Target: putative quinol monooxygenase, from Bacillus: MIIIHAIFQVDPAKKQSFLEEIQPLLHGSREESGNVSYDLYKDTEKENVYTMVEVWKDGEAVASHNTSEHFTSFVRACL
Starting antibody Fv, heavy chain then light chain, each numbered sequentially from its own first residue: VH: QVQLVESGGGVAQPGRSLRLSCAASGFNLNSYIIHWVRQAPGKGLEWVAGIMLHFSVTYYTDSVKGRFTISRDNSRSTLYLDINSLRAEDTAVYYCARGDFEGGLFATKLWGLGTLVTVSS VL: DIQVTQSPSSLSAFVGDRVTITCRASQGISSFFNWYQQKPGRAPKLLISSASSLERGVPSRFTASGSGTHFTLTISSLQPEDFATYYCQQNIFLLPAAFGGGTKVDIK

Predicted complex (target, then binder):
């Protein structure tokens, strides 16, 4: 079982766009058979900081996720 | 003339802070992940931190989390690594490096020459 | 986190020898794996991406293979310019990128 925390410090001017862009990633990731959970949390003390908490069955599940359209599209949007 | 140039290294006492700079030329930072990788004298490579700039997506290795911060100047041609609460184990050459996203991973194809940080009392 | 163990930590070899460097990941990482070469006083150089893809300008005597937890870099006929330290790296995007401990390849 693999647990991933990804921290997003988001530019305040692009916060709405970030939250819109991440929705396909959330929905697509939860549909993957290797996904146990995939949830975005807001930091209660730090403005514009979000944490993705991901639980995957194994490294093969993470590898499949990393090549998915919903993940690669999101990565491209962040660049 | 695609390059990354680090600066801001030097000698500092424990508990102090330094700001490292990474200046990019010949390419747009927004198309890549930018990493910091360090190497203690006589030791191996240690990935420290990375950023994708459009939304400021950042990652830090556990040993520096809460002490190191990546930031960008207003021109967006220079990145900073603020290294706070310095410890002796932070002594290293710090490389700024560029990762290309292909096939679901980042491969680091462009490296700077490095800048030395020495933490001593 | 996914740990990477690299072996051997050092080796000595003659020009013309075949050498093999091994890395093992603590969990399966498919082909999300890179290899770097570093000469003294220089920045690292990418040799191999995605476990087996040779980077542009890297000599064909370098080959790499593996998937899952076991990865190898092989130099089929060692040349004088190949004496360096070699690092493997796992690179799953949403995890910290971990390097192996390195393998120093010296002239015998």
């Amino acid at each position: 079982m693999i647990i991933i925390h990804a921290i997003f410090q988001v530019d305040p001017a692009k916060k709405q766009s970030f939250l819109e862009e991440i929705q396909p990633l959330l929905h697509g990731s939860r549909e993957e058979s290797g996904n146990v959970s995939y949830d975005l949390y807001k930091d209660t003390e730090k403005e514009n900081v979000y944490t993705m908490v991901e639980v995957w069955k194994d490294g093969e599940a993470v590898a499949s996720h990393n090549t998915s359209e919903h993940f690669t599209s999101f990565v491209r949007a962040c660049l | 003339q695609v390059q990354l140039v680090e600066s801001g290294g030097g000698v500092a006492q424990p508990g102090r802070s330094l700001r490292l700079s990474c200046a990019a030329s010949g390419f747009n930072l927004n198309s890549y992940i930018i990493h910091w990788v360090r190497q203690a004298p006589g030791k191996g490579l240690e990935w420290v931190a990375g950023i994708m700039l459009h939304f400021s997506v950042t990652y830090y290795t556990d040993s520096v989390k809460g002490r190191f911060t990546i930031s960008r100047d207003n021109s967006r041609s220079t990145l900073y690594l603020d290294i706070n609460s310095l410890r002796a184990e932070d002594t290293a050459v710090y490389y700024c490096a560029r990762g290309d996203f292909e096939g679901g991973l980042f491969a680091t194809k462009l490296w700077g020459l490095g800048t030395l940080v020495t933490v001593s009392s | 986190d996914i740990q990477v163990t690299q072996s051997p930590s050092s080796l000595s070899a003659f020009v013309g020898d075949r050498v093999t460097i091994t890395c093992r990941a603590s969990q399966g990482i498919s082909s999300f794996f890179n290899w770097y070469q570093q000469k003294p006083g220089r920045a690292p150089k990418l040799l191999i991406s995605s476990a087996s893809s040779l980077e542009r300008g890297v000599p064909s005597r370098f080959t790499a293979s593996g998937s899952g937890t076991h990865f190898t870099l092989t130099i089929s006929s060692l040349q004088p310019e190949d004496f360096a330290t070699y690092y493997c790296q796992q690179n799953i995007f949403l995890l910290p990128a971990a390097f192996g401990g390195g393998t120093k390849v010296d002239i015998k």
The structures and outcomes here are a prediction model's reading of each interface; nothing has been measured in a laboratory.

The first variant joins heavy-chain S56T/V57F to light-chain F93Y. Before the change, heavy-chain S56 pairs backbone to backbone with target Q9, heavy-chain V57 rests on target F8, and light-chain F93 sits against target F71 and V75. The variant is a better predicted binder and becomes the running best. Heavy-chain T56 now only grazes Q9 and D11, but F57 reaches F8, Q9, V10, F18 and C78, while light-chain Y93 moves to I4. The larger aromatic at 57 probably helps by covering more of the target's surface, though the three changes are not separated.

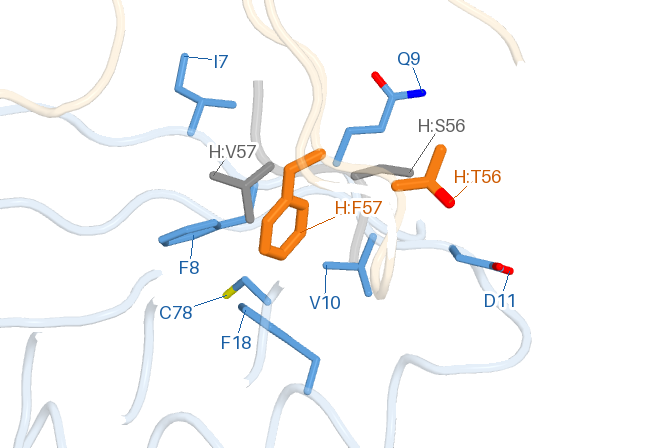
Heavy-chain V57F and S56T near target F8, Q9, V10, F18 and C78, with old side chains gray, new ones orange and target residues blue. In every panel, a dashed line is a polar contact in that particular model; some don't hold up in repeat predictions, and the text doesn't count them.

Next comes heavy-chain S31N/I33L. Both old residues make only slight contact with target L79. This variant, too, is a better predicted binder, and it replaces the running best. Yet N31 and L33 touch L79 as lightly as their predecessors did. Elsewhere, heavy-chain F106 gains contact with L79 and heavy-chain F55 loses E21. These small shifts don't clearly explain the gain.

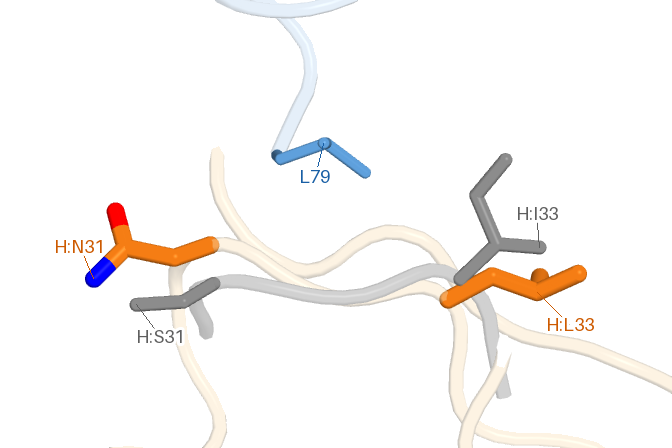
Heavy-chain S31N and I33L beside target L79.

Heavy-chain F55Y/F101V follows. F55 lies against target K14, S17, F18 and C78, and F101 covers T72, V75 and R76. The result is a much poorer predicted binder, so the running best stays. Y55 keeps its neighbors and adds a side-chain hydrogen bond to S17, whereas V101 holds on to V75 alone. The likelier weak point is valine, too small to cover what phenylalanine covered, but the pair is not tested apart.

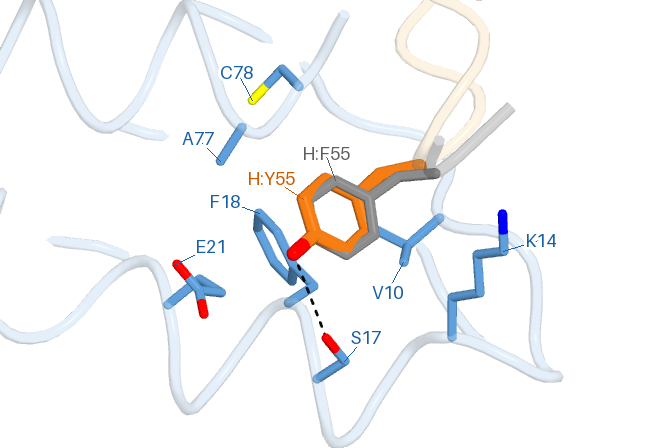
Heavy-chain F55Y near target K14, S17, F18 and C78.

Another variant carries heavy-chain Y32F/F101L and light-chain L94T. Heavy-chain Y32 brushes target L79, F101 covers T72, V75 and R76, and light-chain L94 packs against F71 and V75. Predicted binding is much poorer, and the change is not kept. L101 stays on V75 and R76 and reaches L79, but leaves T72; light-chain T94 makes only faint contact with N66 and F71. Threonine, smaller and more polar than leucine, may suit this greasy spot less well, though the blame can't be assigned to one change.

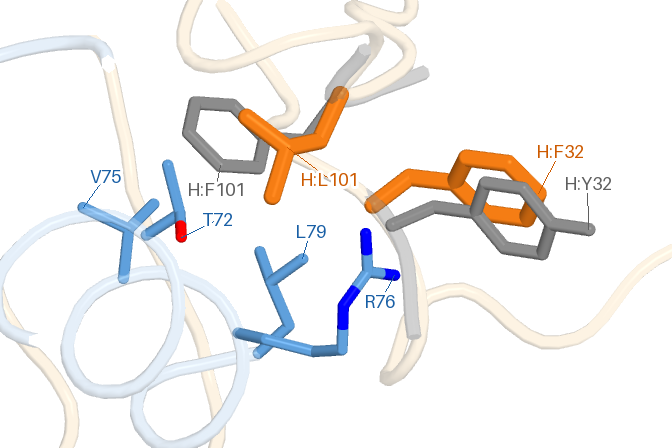
Heavy-chain F101L and Y32F near target T72, V75, R76 and L79.

Heavy-chain L53I/F101R is now combined with light-chain Y93F. Heavy-chain L53 lightly touches target C78 and L79, F101 covers T72, V75 and R76, and light-chain Y93 sits on I4. This is a much poorer predicted binder than the running best, which stands. I53 loses its contact and R101 keeps only V75, even though light-chain F93 gains F71 and a backbone hydrogen bond to N66. A charged arginine is probably a poor substitute for an aromatic ring against V75.

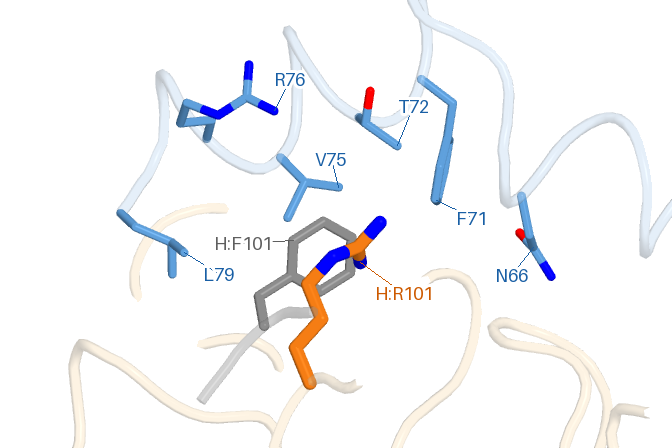
Heavy-chain F101R near target T72, V75, R76 and L79.

In heavy-chain Y59F/F101I, the old Y59 grazes target I7 and F8, while F101 again covers T72, V75 and R76. Much poorer predicted binding follows, and the running best is unchanged. F59 still brushes I7, but I101 touches only V75. Isoleucine is greasy enough for the site, so its smaller size and missing ring are the more plausible problem, with some doubt left by the change at 59.

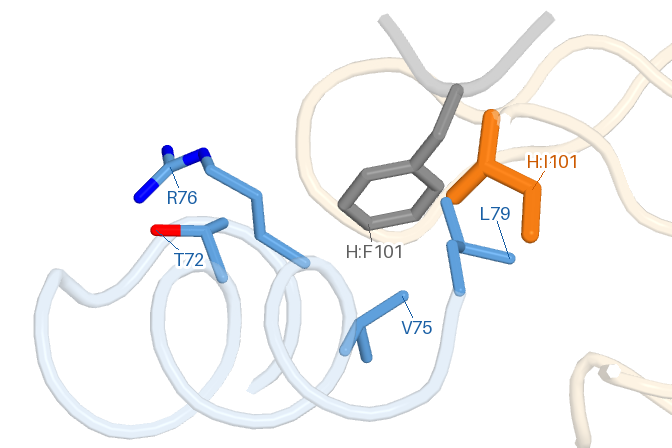
Heavy-chain F101I near target T72, V75, R76 and L79.

Heavy-chain L33M is paired with light-chain Y93F. L33 makes slight contact with target L79, and light-chain Y93 rests on I4. The variant is a poorer predicted binder and is set aside. M33 behaves much like L33, and light-chain F93 keeps I4 while adding F71; light-chain L94 loses V75. The contacts give no convincing reason for the drop.

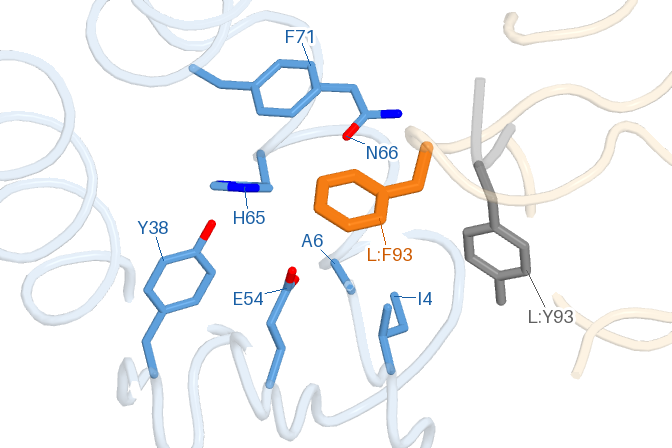
Light-chain Y93F near target I4, N66 and F71.

Three neighboring light-chain residues change together: I92L/Y93F/L94P. I92 packs on target V62 and has a backbone hydrogen bond to N66, Y93 sits on I4, and L94 touches F71 and V75. Now the variant is a better predicted binder, and it becomes the running best. L92 covers V62 and A63, F93 takes up the backbone bond to N66 and lies on F71, and P94 rests on I4. The three side chains seem to share the greasy surface better as a set; which one matters most is unknown. Heavy-chain T56 also regains hydrogen bonding with Q9.

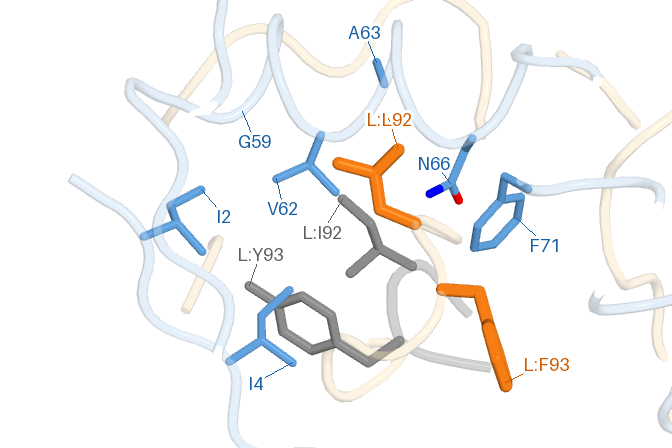
Light-chain I92L and Y93F near target I4, V62, A63, N66 and F71.

Heavy-chain N31S/F57V is tried on this new background. N31 sits against target L79, and F57 against A6 and F8. It is a poorer predicted binder, and the running best remains. S31 only grazes L79, while V57 keeps F8 but loses A6. Both replacements are smaller, which may leave the surface less well covered.

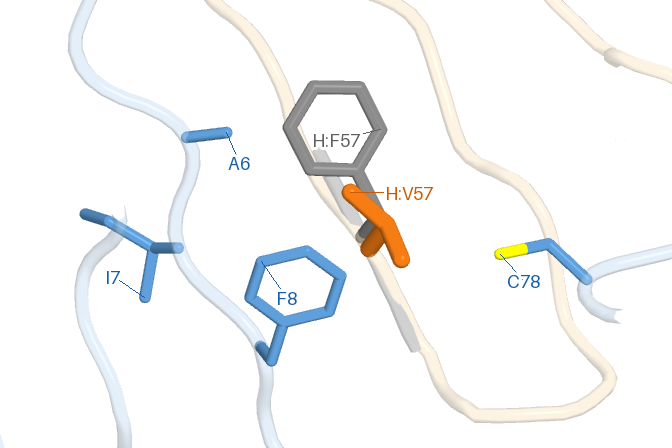
Heavy-chain F57V near target A6, I7, F8 and C78.

The next variant has heavy-chain F101L and light-chain P94L. F101 now covers target T72, V75, R76 and L79, and light-chain P94 rests on I4. Predicted binding turns out much poorer, and neither change is carried forward. L101 keeps V75 and L79 only, and light-chain L94 has no lasting contact. Loss of greasy coverage at both places is a reasonable explanation, without showing which counts more.

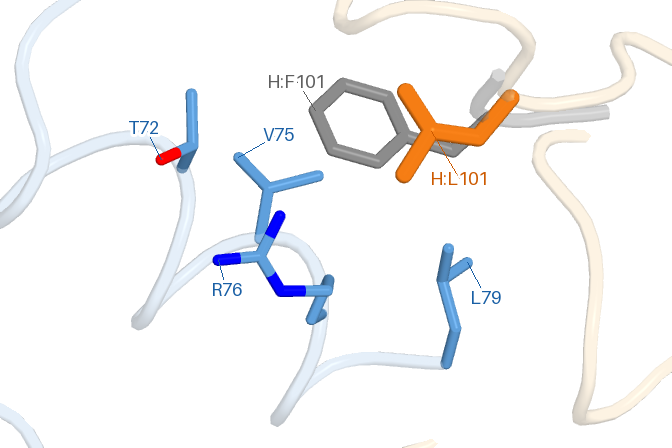
Heavy-chain F101L near target T72, V75, R76 and L79.

Heavy-chain T56S/F57V comes with light-chain S30G. T56 hydrogen-bonds with target Q9 through both backbone and side chain, F57 packs on A6 and F8, and light-chain S30 lightly touches E60 and A63. The outcome is a much poorer predicted binder; the running best holds. S56 preserves every Q9 contact, V57 gives up A6, and light-chain G30 gives up E60. The smaller valine is a likely contributor, but the glycine may add to the loss.

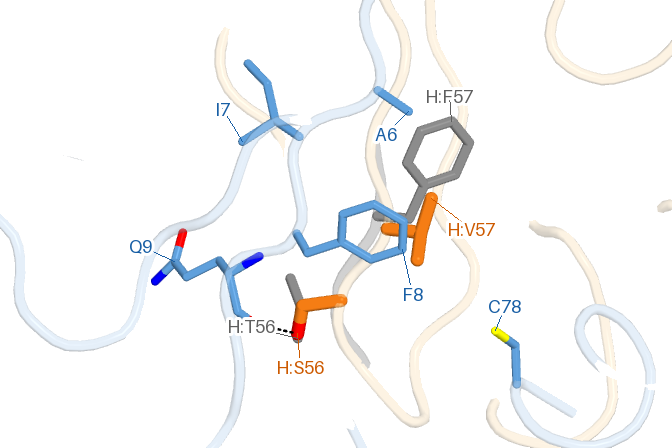
Heavy-chain T56S and F57V near target A6, F8 and Q9.

Heavy-chain N28T/M52I/A107P changes two residues without steady target contact, N28 and A107, and one, M52, that packs on target C78 and L79. This variant is predicted to bind about as well as the running best, which is kept. I52 holds both C78 and L79, and T28 and P107 remain clear of the target. One greasy side chain apparently stands in for another at 52.

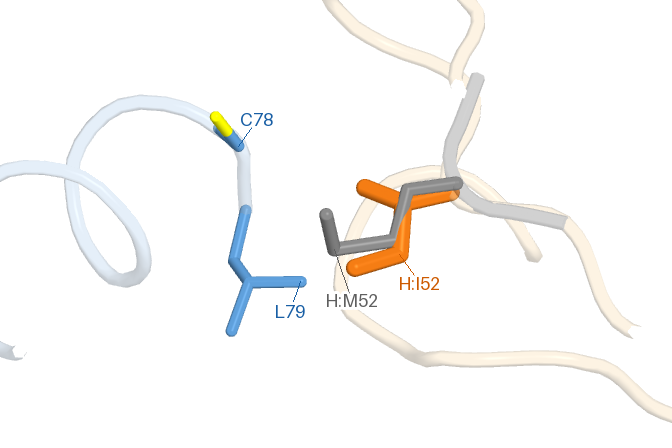
Heavy-chain M52I near target C78 and L79.

Heavy-chain N31S/T56S/F57V starts from N31 on target L79, T56 bonded to Q9, and F57 on A6 and F8. A poorer predicted binder results, and the running best stays. S56 again keeps its Q9 bonds, while S31 barely meets L79 and V57 loses A6. The shorter side chains at 31 and 57 are the more likely cause.

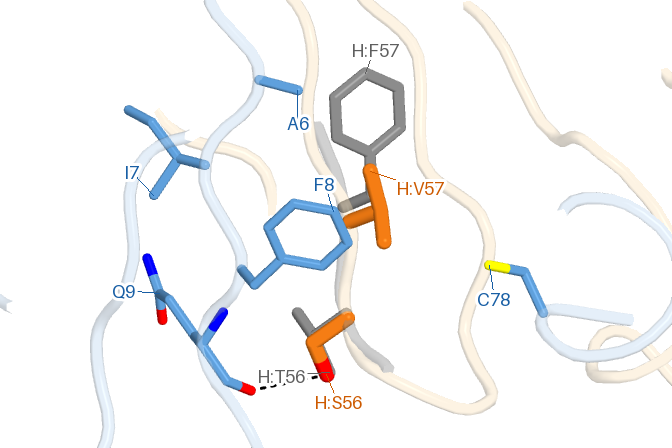
Heavy-chain T56S and F57V near target A6, F8 and Q9.

Heavy-chain T58L joins light-chain F93S. T58 lightly touches target I7; light-chain F93 packs on F71 and has a backbone hydrogen bond to N66. Together they make a much poorer predicted binder, and the running best is unaltered. L58 actually gains a backbone pairing with I7 and contact with Q9. Light-chain S93 keeps the N66 bond but leaves F71, so the small, polar serine is the likelier liability.

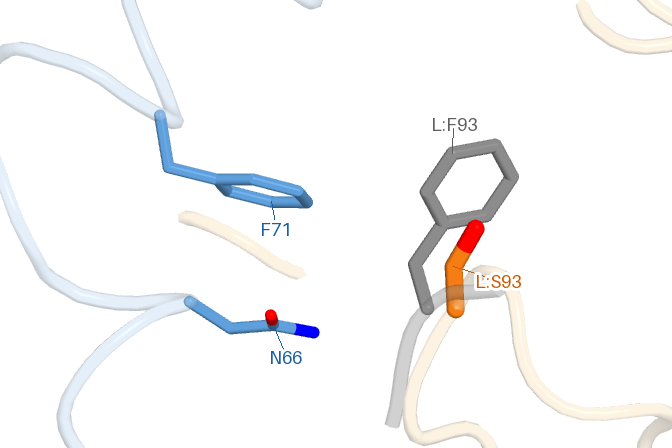
Light-chain F93S near target N66 and F71.

Heavy-chain G104T is grouped with light-chain F32P/N91I. G104 grazes target N66 and T72, light-chain F32 packs on A63, N66 and T67, and light-chain N91 brushes N66. Predicted binding is about level with the running best, which is retained. T104 now sits on T67 and T72, light-chain P32 has no steady contact, and I91 changes little. The new heavy-chain contact may offset the lost aromatic one.

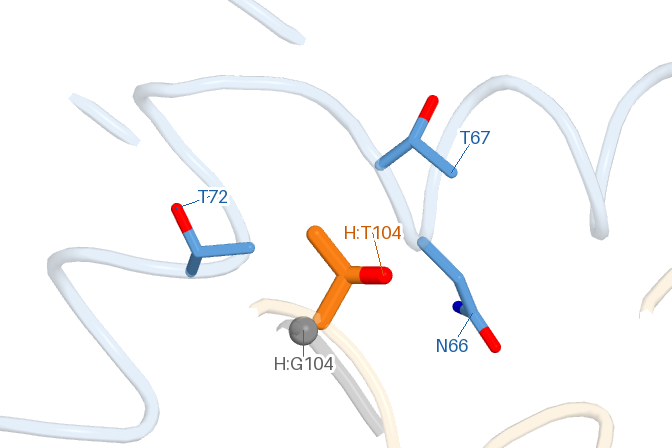
Heavy-chain G104T near target N66, T67 and T72.

Heavy-chain F55Y returns, this time with light-chain F93N. F55 lies on target K14, S17, F18, F74 and C78, and light-chain F93 on F71 with its backbone bond to N66. This is a poorer predicted binder, so the running best is not replaced. Y55 adds a side-chain bond to S17 but leaves F74; light-chain N93 loses all steady contact, and heavy-chain T56 loses Q9. Polar asparagine is probably ill suited to the greasy F71 site.

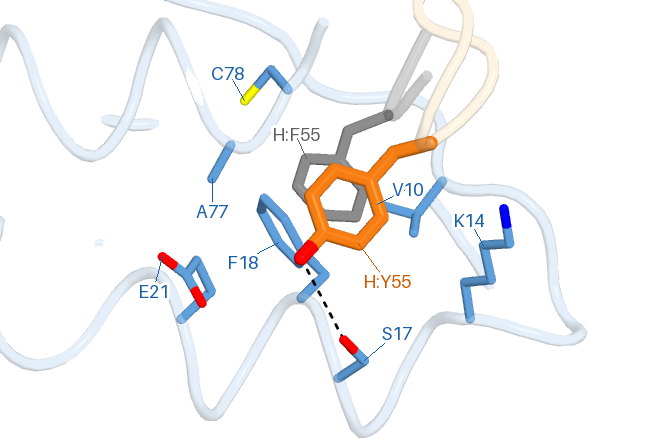
Heavy-chain F55Y near target K14, S17, F18 and C78.

The overall best is the variant with light-chain I92L/Y93F/L94P, which also carries heavy-chain S31N/I33L/S56T/V57F. It is a much better predicted binder than the starting design, and its light-chain 93 is back to the original phenylalanine.
Best design, heavy chain then light chain: VH: QVQLVESGGGVAQPGRSLRLSCAASGFNLNNYLIHWVRQAPGKGLEWVAGIMLHFTFTYYTDSVKGRFTISRDNSRSTLYLDINSLRAEDTAVYYCARGDFEGGLFATKLWGLGTLVTVSS VL: DIQVTQSPSSLSAFVGDRVTITCRASQGISSFFNWYQQKPGRAPKLLISSASSLERGVPSRFTASGSGTHFTLTISSLQPEDFATYYCQQNLFPLPAAFGGGTKVDIK

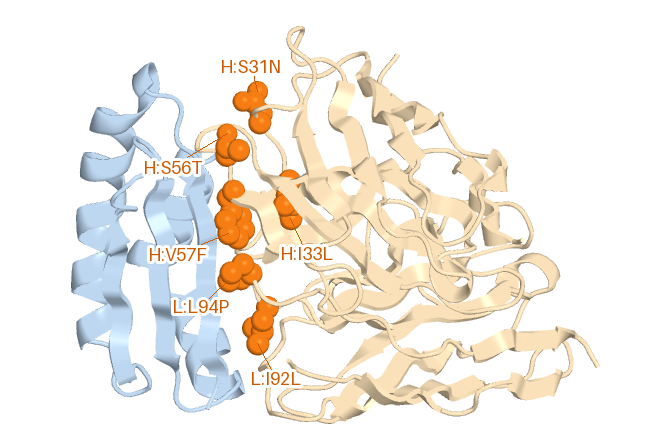
The whole complex, target pale blue and binder pale orange, with the side chains that differ from the start shown as orange spheres.

Taken together, the predictions favor a binder that lays large, greasy side chains over this target. Heavy-chain 101 gives the most consistent signal: phenylalanine covers T72, V75, R76 and L79, and every variant with valine, leucine, isoleucine or arginine there is much poorer, though always alongside other changes. Heavy-chain 57 also favors phenylalanine, on A6 and F8; valine appears only in poorer variants once phenylalanine is in place. At heavy-chain 55, phenylalanine is the safer choice over K14, S17, F18, F74 and C78, since tyrosine's extra bond to S17 never accompanies a gain.

On the light chain, 93 wants an aromatic residue near F71, not serine or asparagine; the choice between tyrosine and phenylalanine seems to depend on its neighbors. Leucine at 92, against V62 and A63, and proline at 94, against I4, are favored as part of that set, not proven singly. Heavy-chain 56 needs a small residue that can bond with Q9, and serine does this as well as threonine. Heavy-chain 52 accepts methionine or isoleucine against C78 and L79. What to avoid, above all, is shrinking or charging heavy-chain 101, or putting a small polar side chain at light-chain 93.